Our target was a bacterial carboxymuconolactone decarboxylase-like domain-containing protein.

Target sequence: MSIERIDFAKVAPAAMQPFYSVEKYLGQCPLEPNLVELVKLRASQINGCGYCLDMHTKAARQNGENEQRLDVLNGWREVNLYSSRERAALAWTESLTLLSNNNVPDEVYEPLEKNFSETEIVDLTVLIAQINSWNRLAIALRKPLPVDAT

Starting binder sequence: GIDDILRKVDDALWDLYFKYIEENSEDDDDDDDDDDFVLDFDFFNFFQQYRRKFRKEVKKQGGDVEGMDDDEIEEMAERAFQEMLREFKEKKKQ

Predicted structure:
């Protein structure tokens, strides 16, 4: 059983403020909300963040996401359920989340250029960095996952 | 149009969120402070869920909200924020 190490949001609220400001920006930027949640979910799957998986599965459902697409997301390469734009973003997510394992090769970047504007690529990169940071906070400090009522 | 109203409502909700957590982030050795819940990441998570729900509700009202001025938008956001606080506090009791 995992015991919370530090309630990071309570202990260091000043440190959280910039993170919340980035969330405001990302929630209002041109990236479509369903794409944002797929990216957050894929990074959270790779890093194994249960809290973030729960949070962003709920967010995706609120945005009308299909349950099958959520269920098979970690196998996205093997199924025809994601658009070229979504597939480019998912590949980018994996490369940047597993950054120590690769040098972000042109074959991952080139599809991104075909599907996103330069501003969107930067926003997507910020999004991936941000969710990886949340994953690290939640995992390292053992943020408890509340059990849903009912 | 409706997109402009949605953006203004969302900005007002964020302003309320930031103001509320700032006002409740003071270092306080009070060991039974119920307002400490606002520093909890669960509250941020709930705020995000509520924003999405409320955005849909405003969008469904369509033309009924398009004529609202800034004061009406701010009042609507304040009522929504207080309802969100009430719902979160109820959830924490369970």
């Amino acid at each position: 059983m995992s015991i919370e190490r530090i309630d990071f949001a309570k202990v260091a609220p000043a440190a959280m403020q910039p993170f919340y400001s980035v969330e405001k920006y990302l929630g209002q930027c041109p990236l479509e909300p369903n794409l944002v949640e797929l990216v957050k979910l894929r990074a959270s799957q790779i890093n194994g963040c249960g809290y973030c998986l729960d949070m962003h599965t709920k967010a995706a459902r609120q945005n009308g996401e299909n349950e099958q697409r959520l269920d098979v997301l970690n196998g996205w390469r093997e199924v025809n359920l994601y658009s070229s734009r979504e597939r480019a973003a998912l590949a980018w997510t994996e490369s940047l989340t597993l950054l120590s394992n690769n040098n972000v090769p042109d074959e991952v970047y080139e599809p991104l250029e075909k599907n996103f504007s330069e501003t969107e690529i930067v926003d997507l990169t910020v999004l991936i960095a941000q969710i990886n940071s949340w994953n690290r906070l939640a995992i390292a400090l053992r943020k408890p996952l509340p059990v849903d009522a009912t | 149009g409706i997109d402009d109203i949605l953006r203004k409502v969302d900005d007002a909700l964020w302003d309320l969120y930031f103001k509320y957590i700032e006002e409740n982030s003071e270092d306080d050795d009070d060991d039974d402070d119920d307002d400490d819940f606002v520093l909890d990441f669960d509250f941020f998570n709930f705020f995000q869920q509520y924003r999405r729900k409320f955005r849909k509700e405003v969008k469904k009202q369509g033309g009924d909200v398009e004529g609202m001025d800034d004061d009406e938008i701010e009042e609507m956001a304040e009522r929504a924020f207080q309802e969100m606080l009430r719902e979160f506090k109820e959830k924490k009791k369970q």

All structures and binding effects here are computed estimates, and only experiments could confirm them.

## Variant 1

We began with Y17F, D40S, Q49L and R52Q. In the starting binder, our first reference, Tyr17 rested on target Tyr20 and Asp40 formed a salt bridge with target Lys143. Gln49 hydrogen-bonded through the backbone to target Gln62, while Arg52 lay against target Ala59 and Gln62, hydrogen-bonding to the latter.

The predicted binding outcome, compared with the reference, was a gain, and this variant became the new reference. Phe17 stayed on Tyr20, and Ser40 gave up the salt bridge. Leu49 kept the backbone bond and settled against target Met55, Lys58 and Ala59, while Gln52 hydrogen-bonded to target Asn63 and the Ala59 backbone. Leucine plausibly suited that partly nonpolar patch, although no mutation could be credited alone.

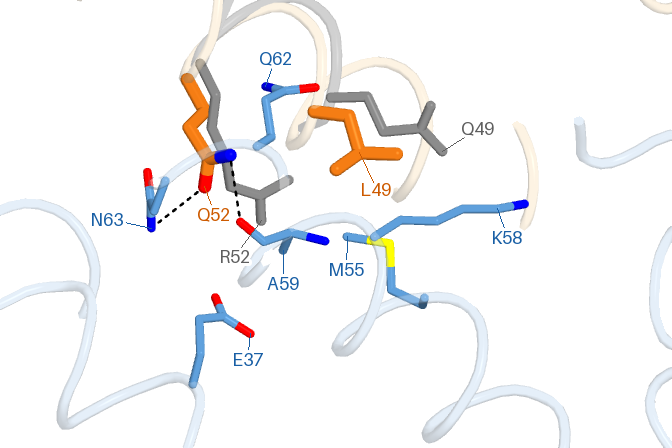
R52Q and Q49L near target Met55, Lys58, Ala59, Gln62 and Asn63, with old side chains gray, new ones orange and target residues blue. Only one of the repeated predictions is pictured each time, with dashes for its possible hydrogen bonds; the text goes by what most predictions agree on, which may be fewer bonds.

## Variant 2

Next came F18E and F44H. Both binder phenylalanines leaned on target Tyr20, and Phe44 also touched target Glu23.

This variant was predicted to be a far weaker binder than the reference, which we kept. It could not be placed reliably on the target. A carboxylate and a smaller, polar ring were probably poor substitutes for the hydrophobic cover around Tyr20.

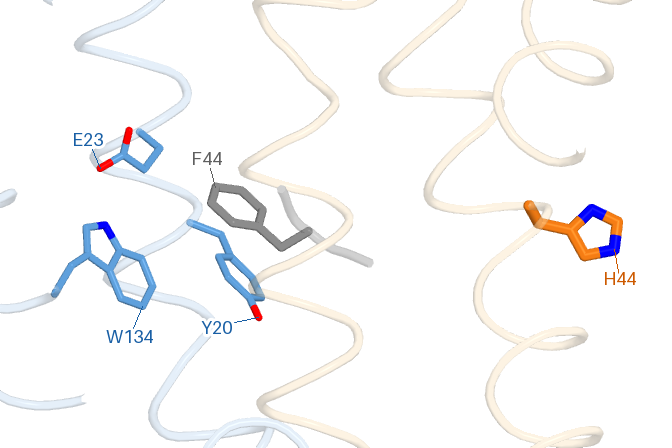
F44H, overlaid on the reference pose, with target Tyr20, Glu23 and Trp134.

## Variant 3

Here we combined F41R, D42T, F44Y and Q48R. Binder Phe41 nestled among target Phe8, Tyr51, Trp134 and Lys143, and Asp42 hydrogen-bonded to Tyr51 and paired with Lys143. Phe44 met target Tyr20 and Glu23, while Gln48 grazed Glu23 and Met55.

Our model estimated that these mutations greatly diminished binding, so the reference stood. No dependable arrangement of the complex emerged. Putting a positive charge into an aromatic pocket beside Lys143, while removing that lysine's acidic partner, was a likely cause.

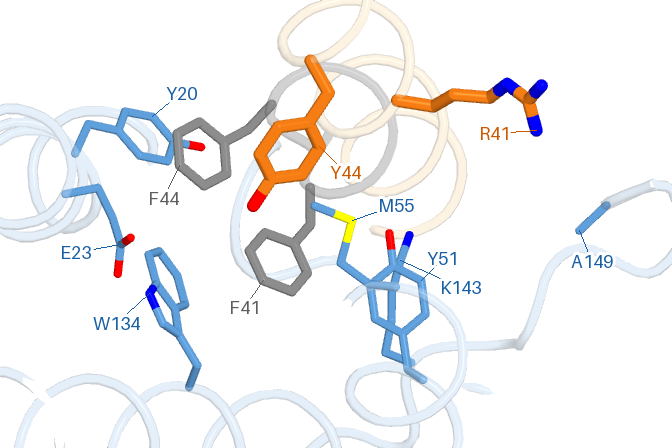
F41R and F44Y, overlaid on the reference pose, among target Tyr20, Glu23, Tyr51, Met55, Trp134 and Lys143.

## Variant 4

We then tried W14K with K53Q. Binder Trp14 lay across target Glu23 and Lys24, whereas Lys53 only brushed target Gln62.

Against the reference, the computed outcome was a large loss, and we dropped both mutations. The binder's position became uncertain. Suspicion fell mainly on W14K, since a flexible lysine lacks the broad face of tryptophan and would bring like charge close to Lys24.

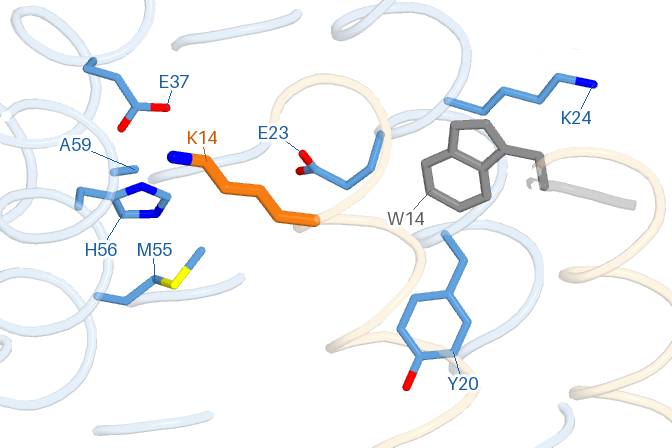
W14K, overlaid on the reference pose, near target Tyr20, Glu23 and Lys24.

## Variant 5

F17H and F18L changed neighboring residues in the binder's first helix, both of which packed against target Tyr20.

The result was expected to be a much weaker binder, leaving the reference in place. His17 made no lasting contact, and Leu18 merely skimmed target Gln17. Both had let go of Tyr20, suggesting that this pair needed large aromatic rings to reach and cover it.

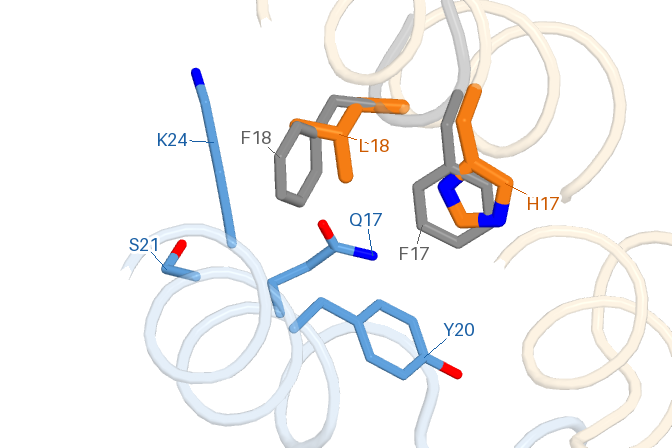
F18L and F17H with target Gln17, Tyr20, Ser21 and Lys24.

## Variant 6

This variant carried D15E, F18N, F44H and N45D. Binder Asp15 was at the fringe of target Lys24. Phe18 and Phe44 bordered target Tyr20, with Phe44 also against Glu23, and Asn45 hydrogen-bonded to target Tyr51 while touching Met55.

Our model estimated sharply reduced binding, and the reference held. There was no trustworthy pose to inspect. As in variant 2, positions 18 and 44 had both turned polar, a plausible shared cause, though a new charge beside Met55 may have added to it.

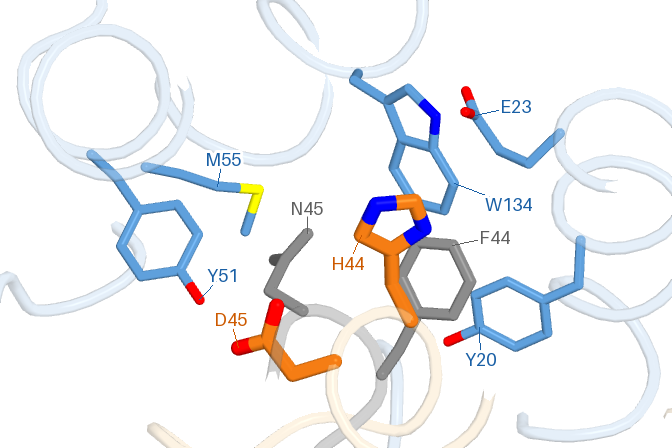
F44H and N45D near target Tyr20, Glu23, Tyr51, Met55 and Trp134.

## Variant 7

Next we paired F41Y with L49N. Binder Phe41 occupied the pocket of target Phe8, Tyr51, Trp134 and Lys143. Leu49 covered target Met55, Lys58 and Ala59 and made a backbone hydrogen bond with Gln62.

The predicted outcome relative to the reference was a loss, so neither mutation stayed. Tyr41 still met the aromatic residues, but Asn49 retained only the backbone bond, and binder Gln52 lost its hydrogen bonds to target Ala59 and Asn63. The loosening of this patch offered a likely explanation, though the added hydroxyl in the pocket could also have cost something.

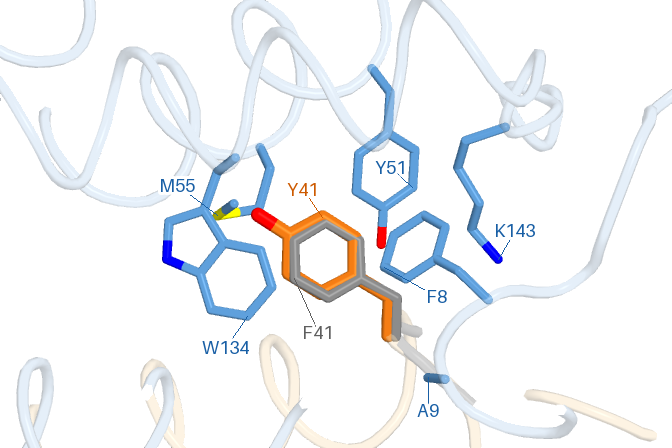
F41Y among target Phe8, Ala9, Tyr51, Met55, Trp134 and Lys143.

## Variant 8

F37E and K92L altered the binder's second and fourth helices, at positions with no consistent target contact.

This variant was predicted to be a stronger binder, and it became the reference. Glu37 formed a salt bridge with target Lys10, and binder Leu39 and Ser40 packed against the same lysine. Binder Arg51 gained a hydrogen bond to the backbone of target Gly27, while Phe41 lost touch with target Lys143. Charge pairing at Lys10 was the most evident explanation, but Leu92, still off the interface, might have helped indirectly.

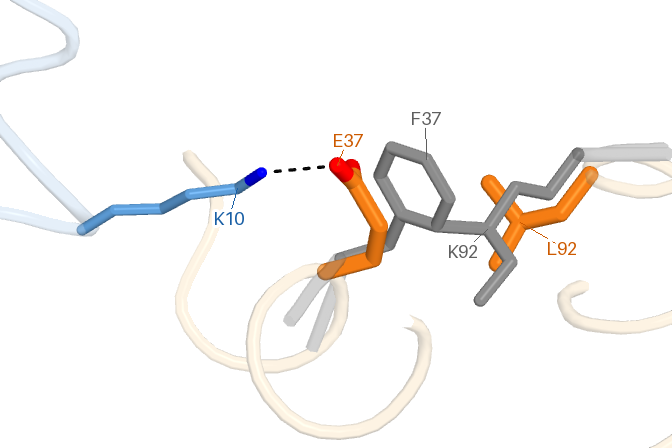
F37E and K92L, shown with target Lys10.

## Variant 9

We followed with K53R and E74K. Binder Lys53 glanced off target Gln62, and Glu74 did not engage the target.

Our model estimated that binding was essentially unchanged, so we kept the reference. Arg53 was just as marginal, as one might expect of a conservative swap at the rim, and Lys74 remained uninvolved. Binder Arg51 lost its bond to target Gly27 without apparent cost.

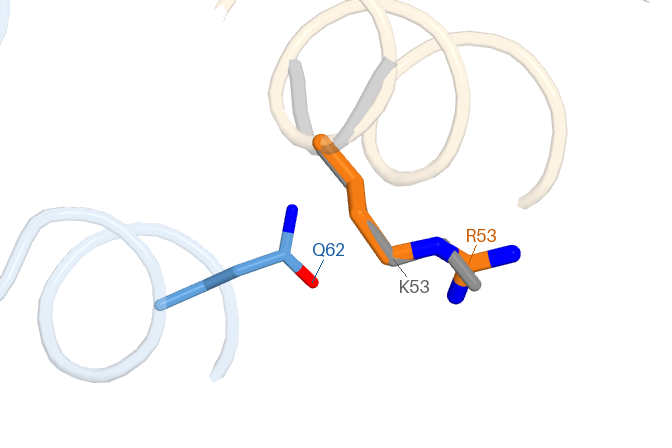
K53R beside target Gln62.

## Variant 10

A80G and K91L both fell in the binder's fourth helix, where neither original residue held on to the target.

Compared with the reference, the predicted outcome was a heavy loss, and we discarded the pair. The model found no convincing placement, and the original contacts could not explain why. Glycine tends to destabilize helices, so damage to the binder's own fold was one possibility.

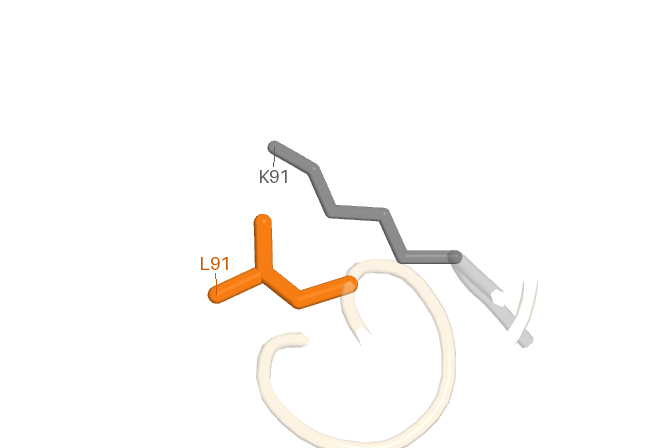
K91L, overlaid on the reference pose, with no target residue close enough to show.

## Variant 11

Then came V38L and F46H. Binder Val38 and Phe46 were near interface residues in sequence, but neither touched the target steadily.

This variant was computed to be about as effective a binder as the reference, which remained. The replacements also stayed out of contact, presumably why they were tolerated. Binder Phe18 picked up target Ser21, and the Arg51 bond again disappeared.

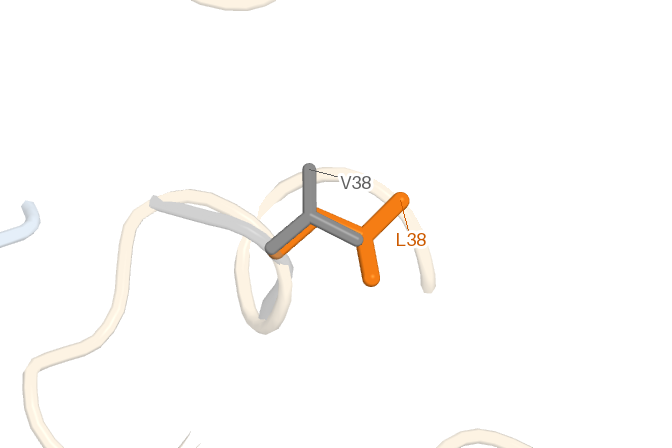
V38L, with no target residue within the view.

## Variant 12

Here D33A accompanied K91L. Neither binder Asp33, in the second helix, nor Lys91 had a regular partner on the target.

Our model estimated no real change in binding, and the reference was retained. Both new residues stayed off the interface, while binder Asp11 gained a salt bridge to target Lys24 and Arg51 released target Gly27. Since K91L was tolerated here, A80G became the likelier source of the loss in variant 10.

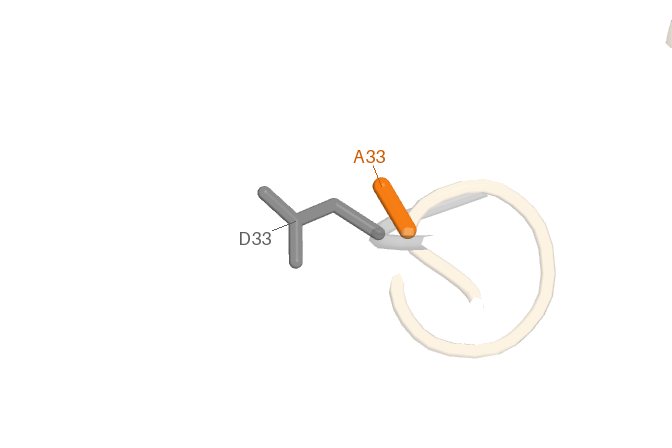
D33A, with no target residue near enough to draw.

## Variant 13

We next combined R7Q, D15E, F17V and R51V. Binder Arg7 packed against and hydrogen-bonded to target Gln28, and Asp15 grazed Lys24. Phe17 sat on target Tyr20, and Arg51 bonded to the Gly27 backbone.

The modelled binding outcome was a steep loss against the reference, so none was adopted. Gln7 preserved the hydrogen bond but not the packing, and Glu15, Val17 and Val51 made no stable contacts. The Arg51 bond had already seemed dispensable, so shortening Phe17 was a stronger suspect, even though binder Ile21 now reached Tyr20.

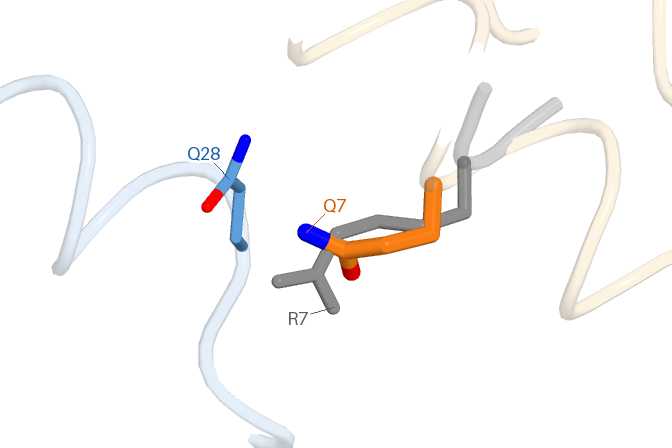
R7Q next to target Gln28.

## Variant 14

E66A was tested with K91L. Binder Glu66 sat in a loop and, like Lys91, had no persistent contact with the target.

This variant was predicted to be a far weaker binder than the reference and was set aside. Its docking was unresolved, and no direct contact accounted for that. Given variant 12, E66A was the more probable cause, perhaps through an effect on the binder's structure.

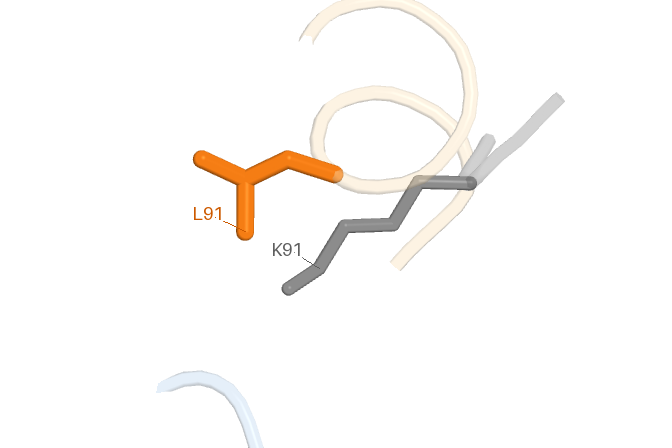
K91L, overlaid on the reference pose, with no target residue nearby.

## Variant 15

This set comprised F17Y, Q48M, L49Y and K56A. Binder Phe17 contacted target Tyr20, and Gln48 brushed Glu23 and Met55. Leu49 covered target Met55, Lys58 and Ala59, and both it and Lys56 made backbone-mediated hydrogen bonds with target Gln62.

Our model estimated that the set diminished binding, so the reference stayed. Tyr17 still met Tyr20, and Met48 remained peripheral. Tyr49 kept the backbone bond and packed against Lys58 and Gln62 but left Met55 and Ala59, while Ala56 lost its contact. As in variant 7, replacing Leu49 may have spoiled a close fit, though the missing Lys56 bond could also have mattered.

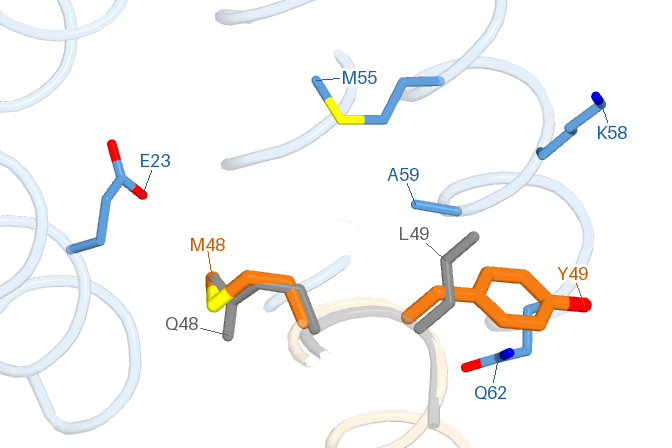
L49Y and Q48M with target Glu23, Met55, Lys58, Ala59 and Gln62.

## Variant 16

We tested F41L together with M68L, D71E and E78K. Binder Phe41 packed among target Phe8, Tyr51 and Trp134, and the other positions were uninvolved in the interface.

The predicted outcome against the reference was a wash, so we carried nothing forward. Leu41 reached the same aromatic residues, and the other replacements made no steady contact. The pocket apparently needed a nonpolar occupant, but not necessarily a ring.

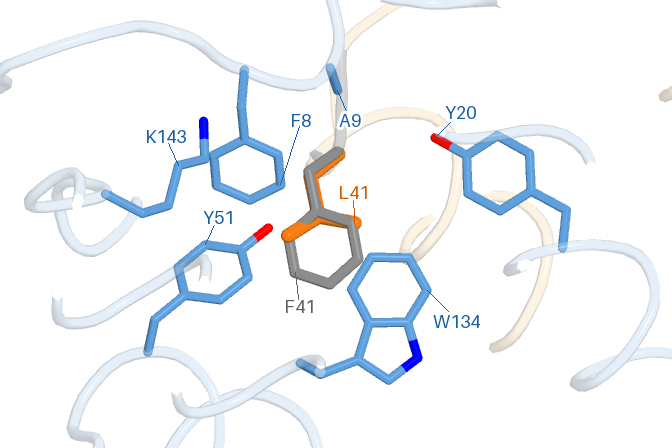
F41L among target Phe8, Ala9, Tyr20, Tyr51, Trp134 and Lys143.

## What the predictions favored

The best design was variant 8, which carried Y17F, F37E, D40S, Q49L, R52Q and K92L. It had a confidently modelled interface and was predicted to bind better than the starting design.

Final binder sequence: GIDDILRKVDDALWDLFFKYIEENSEDDDDDDDDDDEVLSFDFFNFFQLYRQKFRKEVKKQGGDVEGMDDDEIEEMAERAFQEMLREFKEKLKQ

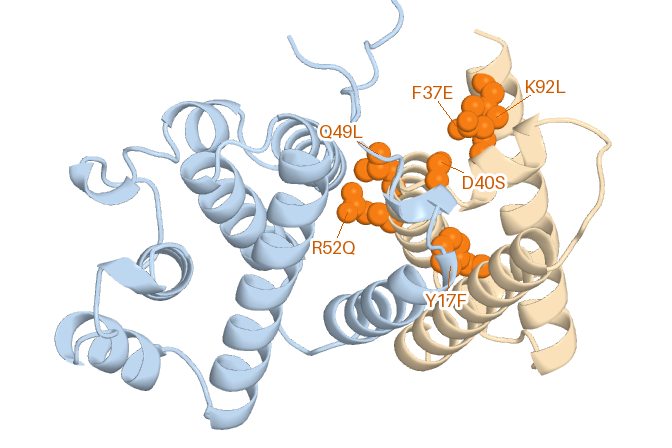
The final complex, with the target pale blue, the binder pale orange and the side chains that differ from the start as orange spheres.

Because mutations always came in groups, the preferences at single positions remained inferences. The predictions favored large aromatic side chains at binder positions 14, 17, 18 and 44, covering target Tyr20, Glu23 and Lys24. They also favored phenylalanine or leucine at 41, against target Phe8, Tyr51 and Trp134, and leucine at 49, over target Met55, Lys58 and Ala59.

Around that core, the favored design placed acidic binder residues opposite target lysines, Glu37 at Lys10 and Asp42 at Lys143. Hydrogen bonds ran from binder Asp42 and Asn45 to target Tyr51, from Gln52 and Lys56 to the target backbone at Ala59 and Gln62, and from Arg7, Asp10 and Asp11 to target Gln28.

The predictions argued against shrinking the aromatic cluster or making it polar, putting a charge at 41, or replacing Leu49 with asparagine or tyrosine. They also advised caution with binder Ala80 and Glu66, which appeared to matter even without touching the target.